Student: What is the target, and where does the binder sit on it?

Tutor: It is a MIP18 family-like domain-containing protein from Paenibacillaceae. The binder, a nanobody, is modelled on a site formed by several loops and the neighbouring helical surface near the C-terminus. All structures and outcomes here are computed rather than measured, with each change in binding reflecting how a structure predictor scores that variant's interface.

Student: These are the sequences.

Target: MNLEDRILTALEEVLDPEVGVNIVDLGLVYEVSADENGKVKIEMTLTIPECPLADEIVEQVKKTVSQLPGVKEVDVRLVWEPRWTPARMNDRAREEIRARMSAVE

Starting nanobody: QVQLVESGGGLVQAGGSLRLSCAASGFSVSEVGMAWFRRAPGKEREFVAAISASGGSTYYTDSVKGRFTISRDHAKNTVSLQMNSLRPEDTAVYYCARSFSEGMTILEELYPYWGQGTRVTVSA

Backbone model:
């Protein structure tokens, strides 16, 4: 498994606290690249711009990825184009939201 | 028992203003995220504006930024949507919704409680 695949797998541990679903299943991770020197660039978004929890999420991403073997540097860039929409969620995210809302009711 | 009742809708000319109100019972509007959605004729329901519980952060869909203001009144237990510079494309039924949590989301699936809606018609 290459480093970029390991990064994506690790990012499944990072939750969006507003939605309660991981950022990969929500489709918030737009790009992951790693060079031969272990420099990682992550391009990601949030479900809404200017989320008050943005700093927390970005810090959790940096922390999670920095702990992986072979990673020397992590640069996380928040982007707002293309704008995130619910269509970017995968089936696991949709099922998890449905399950959580069933428990609320 | 959670209930949300919208009011303040009506007919208004383009460029005019209207203030919608959402009266809440069974919970405090200051403890959860609240939002307004709308459904224009022949369209799906879409997000308009949200306000979080803590800090009172707000978020607006692009088409209403700078024209609409969401706010809440803890003493009256209401959430309001002040709509200025109204356009014909703002014509819709407007719905108040309560989030399952303290935060803001554009995902209508995370709003388990809804009002009945109030109609806004903006004439050219």
């Amino acid at each position: 498994m290459n480093l970029e695949d390991r990064i994506l797998t690790a990012l499944e541990e990072v939750l969006d606290p507003e939605v309660g679903v991981n950022i990969v299943d929500l489709g918030l991770v737009y790009e992951v690249s790693a060079d031969e020197n272990g420099k990682v660039k992550i391009e990601m978004t949030l479900t809404i711009p200017e989320c008050p929890l943005a700093d927390e999420i970005v810090e959790q991403v940096k922390k999670t990825v920095s702990q992986l073997p072979g990673v020397k540097e992590v640069d996380v860039r928040l982007v707002w184009e293309p704008r995130w929409t619910p269509a970017r969620m995968n089936d696991r995210a949709r099922e998890e939201i449905r399950a959580r809302m069933s428990a609320v009711e | 028992q959670v209930q949300l009742v919208e009011s303040g809708g009506g007919l208004v000319q383009a460029g005019g203003s209207l203030r919608l109100s959402c009266a809440a019972s069974g919970f405090s509007v200051s403890e959860v995220g609240m939002a307004w959605f709308r459904r224009a004729p022949g369209k799906e329901r879409e997000f308009v504006a949200a306000i979080s519980a803590s800090g009172g952060s707000t978020y607006y869909t692009d088409s209403v930024k700078g024209r609409f203001t969401i706010s809440r009144d803890h003493a009256k237990n209401t959430v309001s949507l002040q709509m200025n510079s109204l356009r014909p494309e703002d014509t819709a039924v407007y719905y108040c919704a309560r989030s399952f949590s303290e935060g803001m989301t554009i995902l209508e699936e995370l709003y388990p409680y809804w009002g009945q809606g109030t109609r806004v018609t903006v004439s050219a």

What touches what at the outset?

Tutor: Mostly the nanobody's CDR3 loop meets the target. Its M104 hydrogen-bonds through the backbone to target E18, I106 and L107 lie against target W84, and F100, L110 and P112 gather around target M101. In CDR2, Y59 rests on target I48 and P49. Numbering runs sequentially along each chain, without an antibody scheme. Substitutions are always in the binder, and each mutant is compared with the parent, the best design so far.

Student: What does T105L do?

Tutor: Predicted binding is reduced. Binder T105 has no steady target contact, and the leucine mutant cannot be placed reliably, so contacts do not explain the loss.

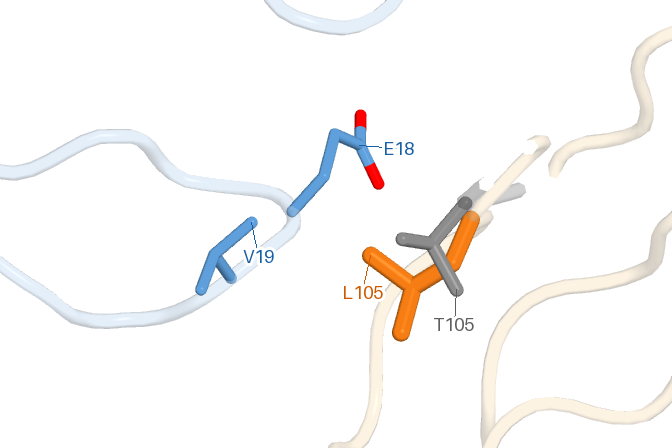
T105L near target E18 and V19, with the old side chain gray, the new one orange and target residues blue. These views use one predicted model apiece and draw its polar contacts as dashes; a bond that most other predictions lack is treated as absent in the text.

Student: And S101A+I106M+L107Y?

Tutor: A large predicted gain makes this the new parent. Where S101 grazed target E18, A101 packs against target V19. Y107 keeps leucine's contacts with target W84 and P86, trades V19 and M89 for T85, and hydrogen-bonds to the W84 backbone. Residue 106 leaves target W84 and just brushes I48. Binder G103 also gains a backbone hydrogen bond with target E18. The loop may be better seated, but no single substitution can take the credit.

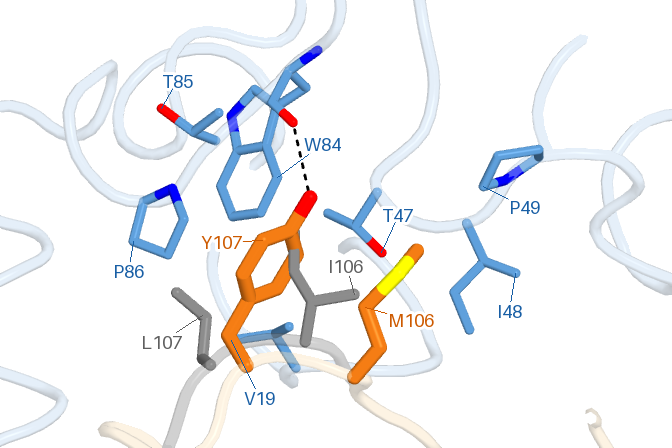
L107Y and I106M among target V19, I48, W84, T85 and P86.

Student: How does A101G+M104P+P112D fare?

Tutor: It is far inferior by the score, with no dependable pose. In the parent, A101 touches target V19, M104 covers target E18, I48 and P52, and P112 meets target M101. Removing a methyl group, removing a backbone NH and putting charge beside methionine could each hurt.

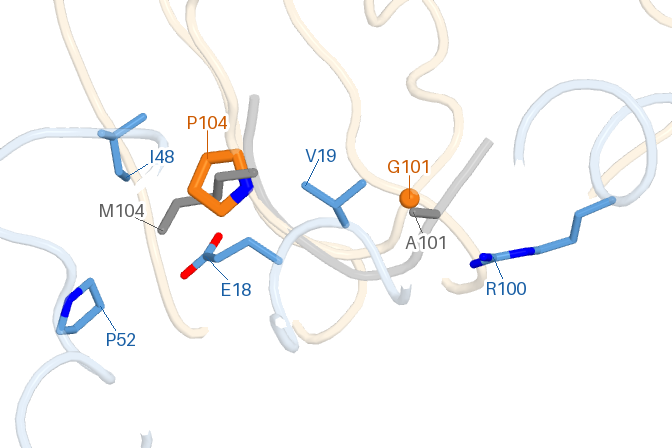
M104P and A101G with target E18, V19, I48 and P52.

Student: What about T105L+M106I?

Tutor: Predicted affinity is higher, and both substitutions carry forward. L105 lies against target E18 and V19, where threonine had no lasting contact, and the restored I106 packs more fully on target I48. T105L alone was unfavorable in the starting design, so its value probably depends on the surrounding loop.

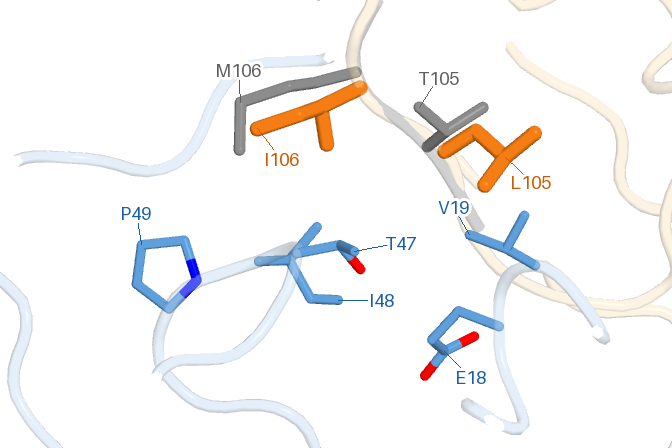
M106I and T105L beside target E18, V19 and I48.

Student: What happens with R98W+L105W+P112M?

Tutor: Predicted binding falls sharply. The parent's R98 touches target V104, L105 target E18 and V19, and P112 target M101. The bulky replacements may not fit, though the mutant's placement is too uncertain to tell.

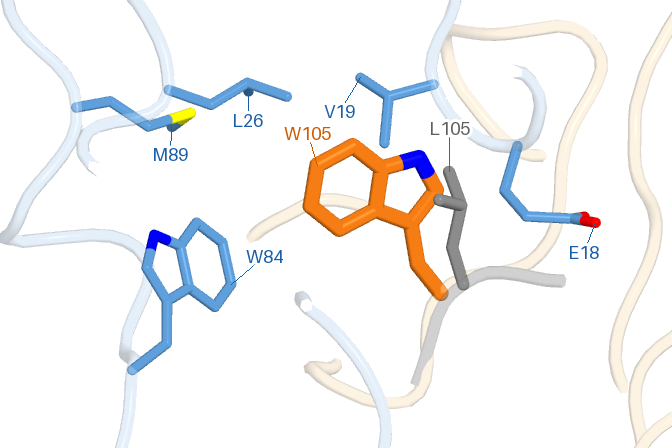
L105W with target E18, V19, L26, W84 and M89.

Student: And M104P+L105T+P112D?

Tutor: That is a large predicted loss. It alters both neighbours that grip the target's E18 loop and puts a carboxylate where proline met target M101. Lost nonpolar packing is plausible, but there is no trustworthy pose to inspect.

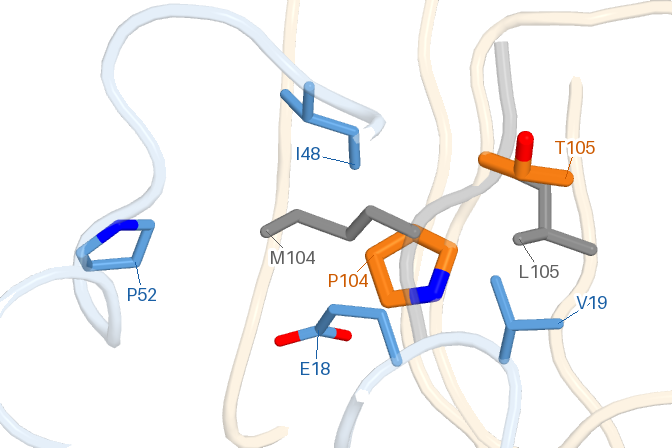
M104P and L105T near target E18, V19, I48 and P52.

Student: How does A101G+L105T compare?

Tutor: Predicted affinity is much lower, again without a reliable pose. Binder A101 and L105 both touch target V19. Glycine and threonine offer that valine less hydrocarbon, and glycine may also loosen the loop.

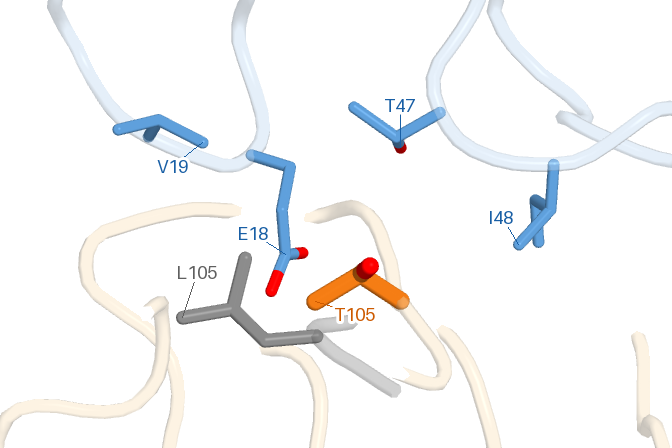
L105T beside target E18, V19, T47 and I48.

Student: What does F100L do?

Tutor: It greatly reduces predicted binding. The phenylalanine spans target I97, R100 and M101, whereas leucine reaches only R100 and M101. Binder R98 also loses target V104, and G103 loses its hydrogen bond with target E18. The broad ring appears to cover the helix while positioning the rest of CDR3.

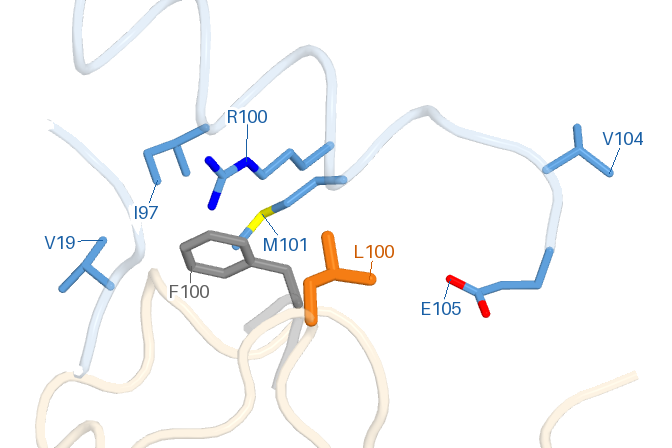
F100L against target I97, R100, M101 and V104.

Student: And Y113I?

Tutor: Predicted binding is improved, and this mutant becomes the parent. Tyrosine touched target V104, while isoleucine touches both V104 and E105, and binder P112 now reaches that valine too. A compact, branched side chain may fit more closely around the end of the helix.

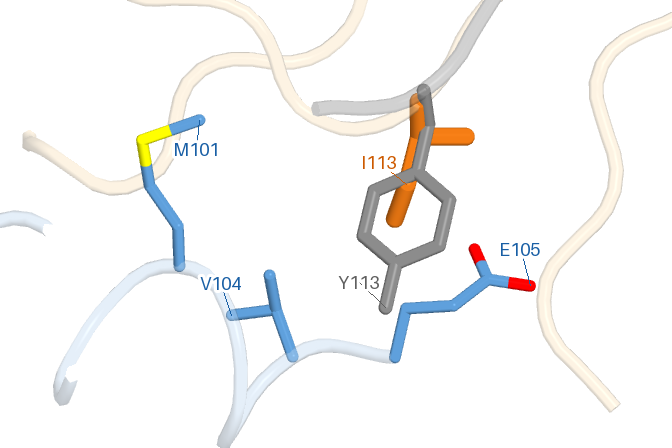
Y113I near target M101, V104 and E105.

Student: What comes of M104A+I113Y?

Tutor: A large predicted loss. A104 keeps the backbone hydrogen bond to target E18 but gives up methionine's packing on E18, I48 and P52, and binder Y59 loses target P49. Y113 still touches target V104 and E105. The missing methionine packing probably matters, although this mutant also reverses a favorable substitution.

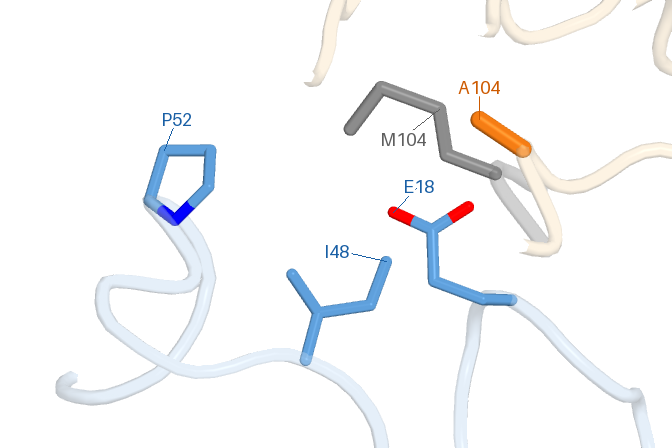
M104A with target E18, I48 and P52.

Student: And M104P+I113Y?

Tutor: By the score it is far inferior. Proline touches only target E18 and has no NH to donate to it. Binder L105 loses target V19, and P112 loses target V104. Y113 adds a hydrogen bond to the backbone of target E105, which evidently does not compensate.

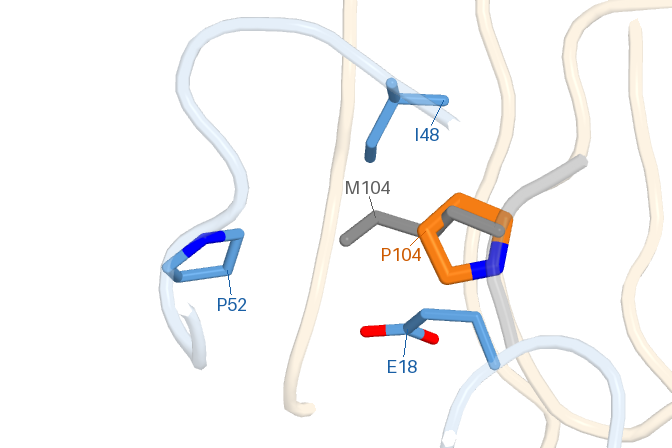
M104P beside target E18, I48 and P52.

Student: What about Y107F?

Tutor: Predicted binding is essentially unchanged, so the parent keeps tyrosine. Phenylalanine loses the hydrogen bond to the target's W84 backbone but still lies on W84, T85 and P86, and binder L110 gains contact with that proline. The ring seems to matter more than the hydroxyl.

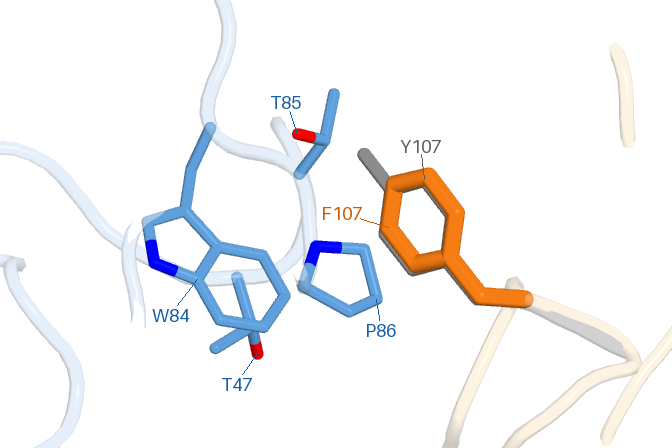
Y107F against target W84, T85 and P86.

Student: How does V32Y+F100Y do?

Tutor: Predicted affinity is lower. Y32, in CDR1, reaches target V104, where valine had no steady contact. Y100 keeps the helix packing and hydrogen-bonds to the backbone of target V19. However, binder A101 loses target V19, G103 its bond with target E18, and P112 target V104. The new contacts may displace more useful ones, and either substitution could be responsible.

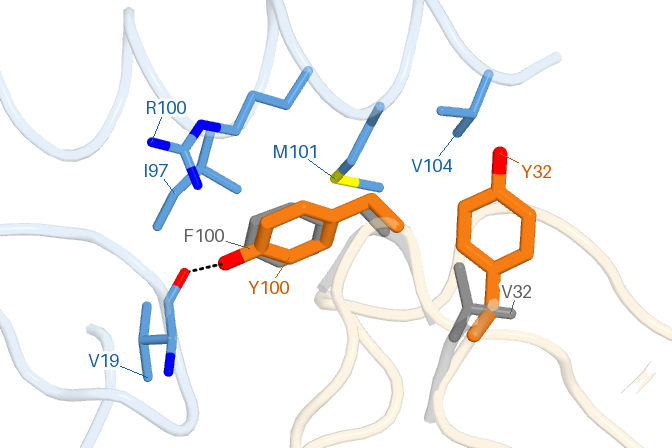
F100Y and V32Y with target V19, I97, R100, M101 and V104.

Student: And S28T+M104P?

Tutor: It gives a predicted loss. Binder position 28, in CDR1, has no consistent target contact with either side chain. P104 touches target E18 and I48 but loses P52 and the hydrogen bond, while binder L105 comes away from target E18 and V19. Proline is the likelier cause.

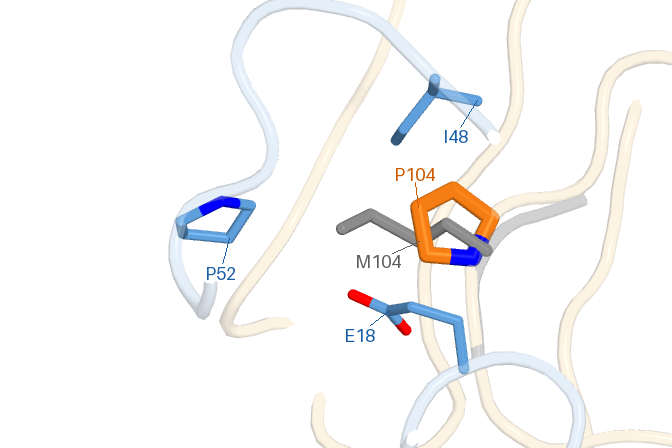
M104P near target E18, I48 and P52.

Student: What does R98Y do?

Tutor: Predicted binding is much reduced. Both side chains touch target V104, but the pose shifts. Binder G103 swaps its hydrogen bond from target E18 to T47, and M104 gains target V19 and T47, while A101 loses target V19 and Y59 loses target P49. Arginine may help set how CDR3 is presented.

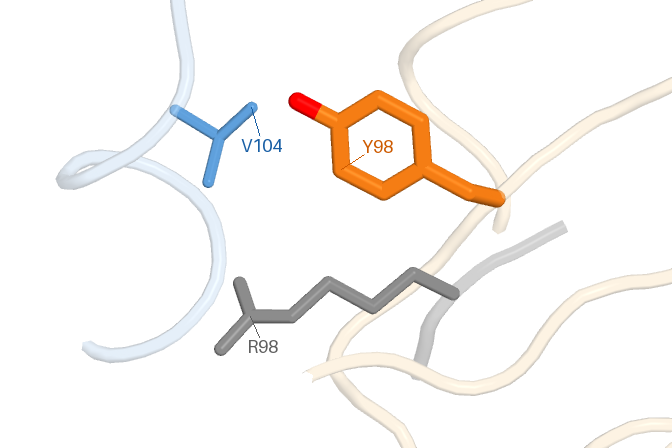
R98Y beside target V104.

Student: What about L105F?

Tutor: The predicted loss is large. Phenylalanine keeps leucine's contact with target V19 but not E18. Binder M104 loses both its packing and its bond to target E18, and A101 loses target V19. Despite new contacts elsewhere, such as binder S57 on target P52, the rigid ring seems to crowd this part of the interface.

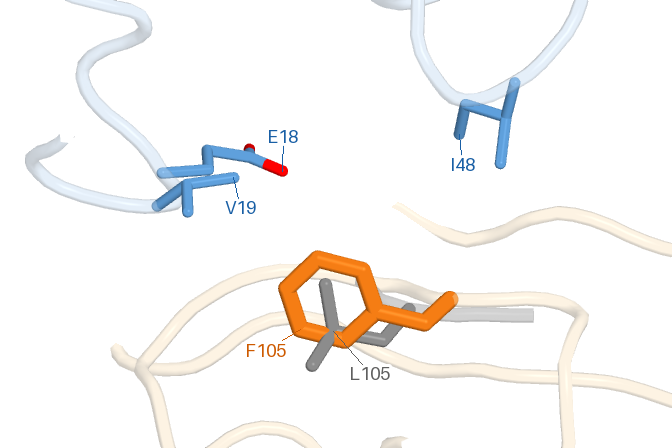
L105F with target E18, V19 and I48.

Student: And M104P by itself?

Tutor: It is inferior by the score. Proline keeps contact with target E18 but loses the hydrogen bond and the reach to I48 and P52, and binder L105 slips off target V19. The loss is smaller than with M104P+I113Y, consistent with isoleucine being preferable at 113.

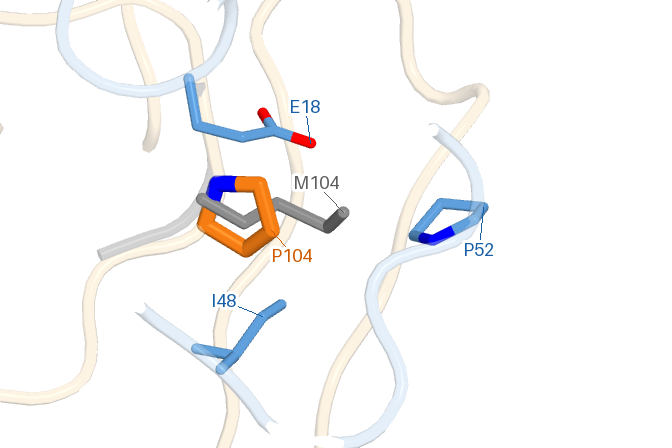
M104P with target E18, I48 and P52.

Student: How does M104Y compare?

Tutor: Predicted affinity is far lower. Tyrosine retains the backbone bond to target E18 and the contacts with I48 and P52, but no longer packs against E18, and binder Y59 loses target P49. The alanine mutant shared those losses. Flexible methionine may fit between the target loops better, though the contacts only partly explain so large a drop.

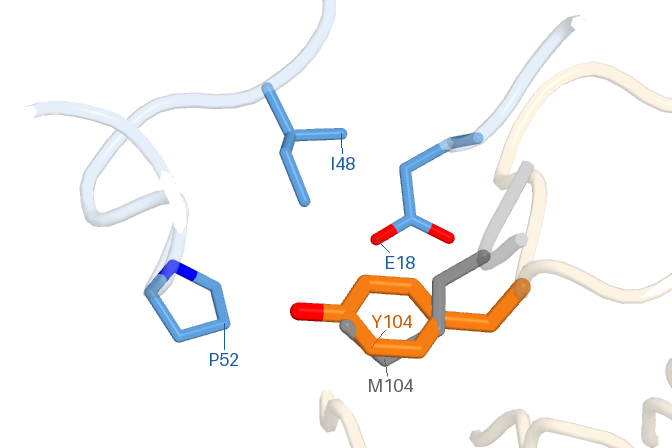
M104Y among target E18, I48 and P52.

Student: Which design is best overall?

Tutor: The one carrying S101A+T105L+L107Y+Y113I, with position 106 back at its original isoleucine. Its predicted binding is greatly improved over the start, and its interface is modelled with confidence.

Its sequence is: QVQLVESGGGLVQAGGSLRLSCAASGFSVSEVGMAWFRRAPGKEREFVAAISASGGSTYYTDSVKGRFTISRDHAKNTVSLQMNSLRPEDTAVYYCARSFAEGMLIYEELYPIWGQGTRVTVSA

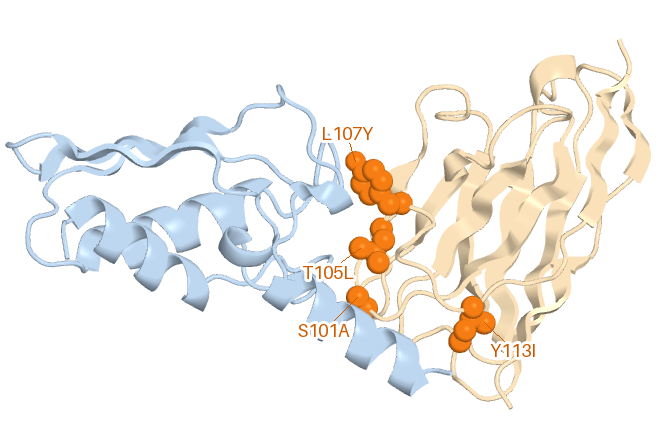
The whole final complex, with the target pale blue, the binder pale orange and side chains that differ from the start as orange spheres.

Student: What does this target want from a binder?

Tutor: The predictions favor a largely nonpolar CDR3 with closely fitted side chains. Around target E18 and V19, they favor a small alanine at binder 101 together with leucine at 105, and a backbone at G103 and M104 free to hydrogen-bond to that glutamate. Methionine at 104 also reaches target I48 and P52, on a loop that binder I106 and Y59 help cover.

Along the target helix from I97 to V104, they favor phenylalanine at binder 100, arginine at 98 and isoleucine at 113. Binder P112 sits there too, though it is only ever changed alongside other residues. Against target W84, T85 and P86, either tyrosine or phenylalanine serves at binder 107.

They disfavor proline or tyrosine at binder 104, aromatic bulk at 98 or 105, leucine at 100, and trimming 101 and 105 together. An added hydrogen bond brings no assured predicted gain, particularly when the hold on target E18 and V19 loosens with it.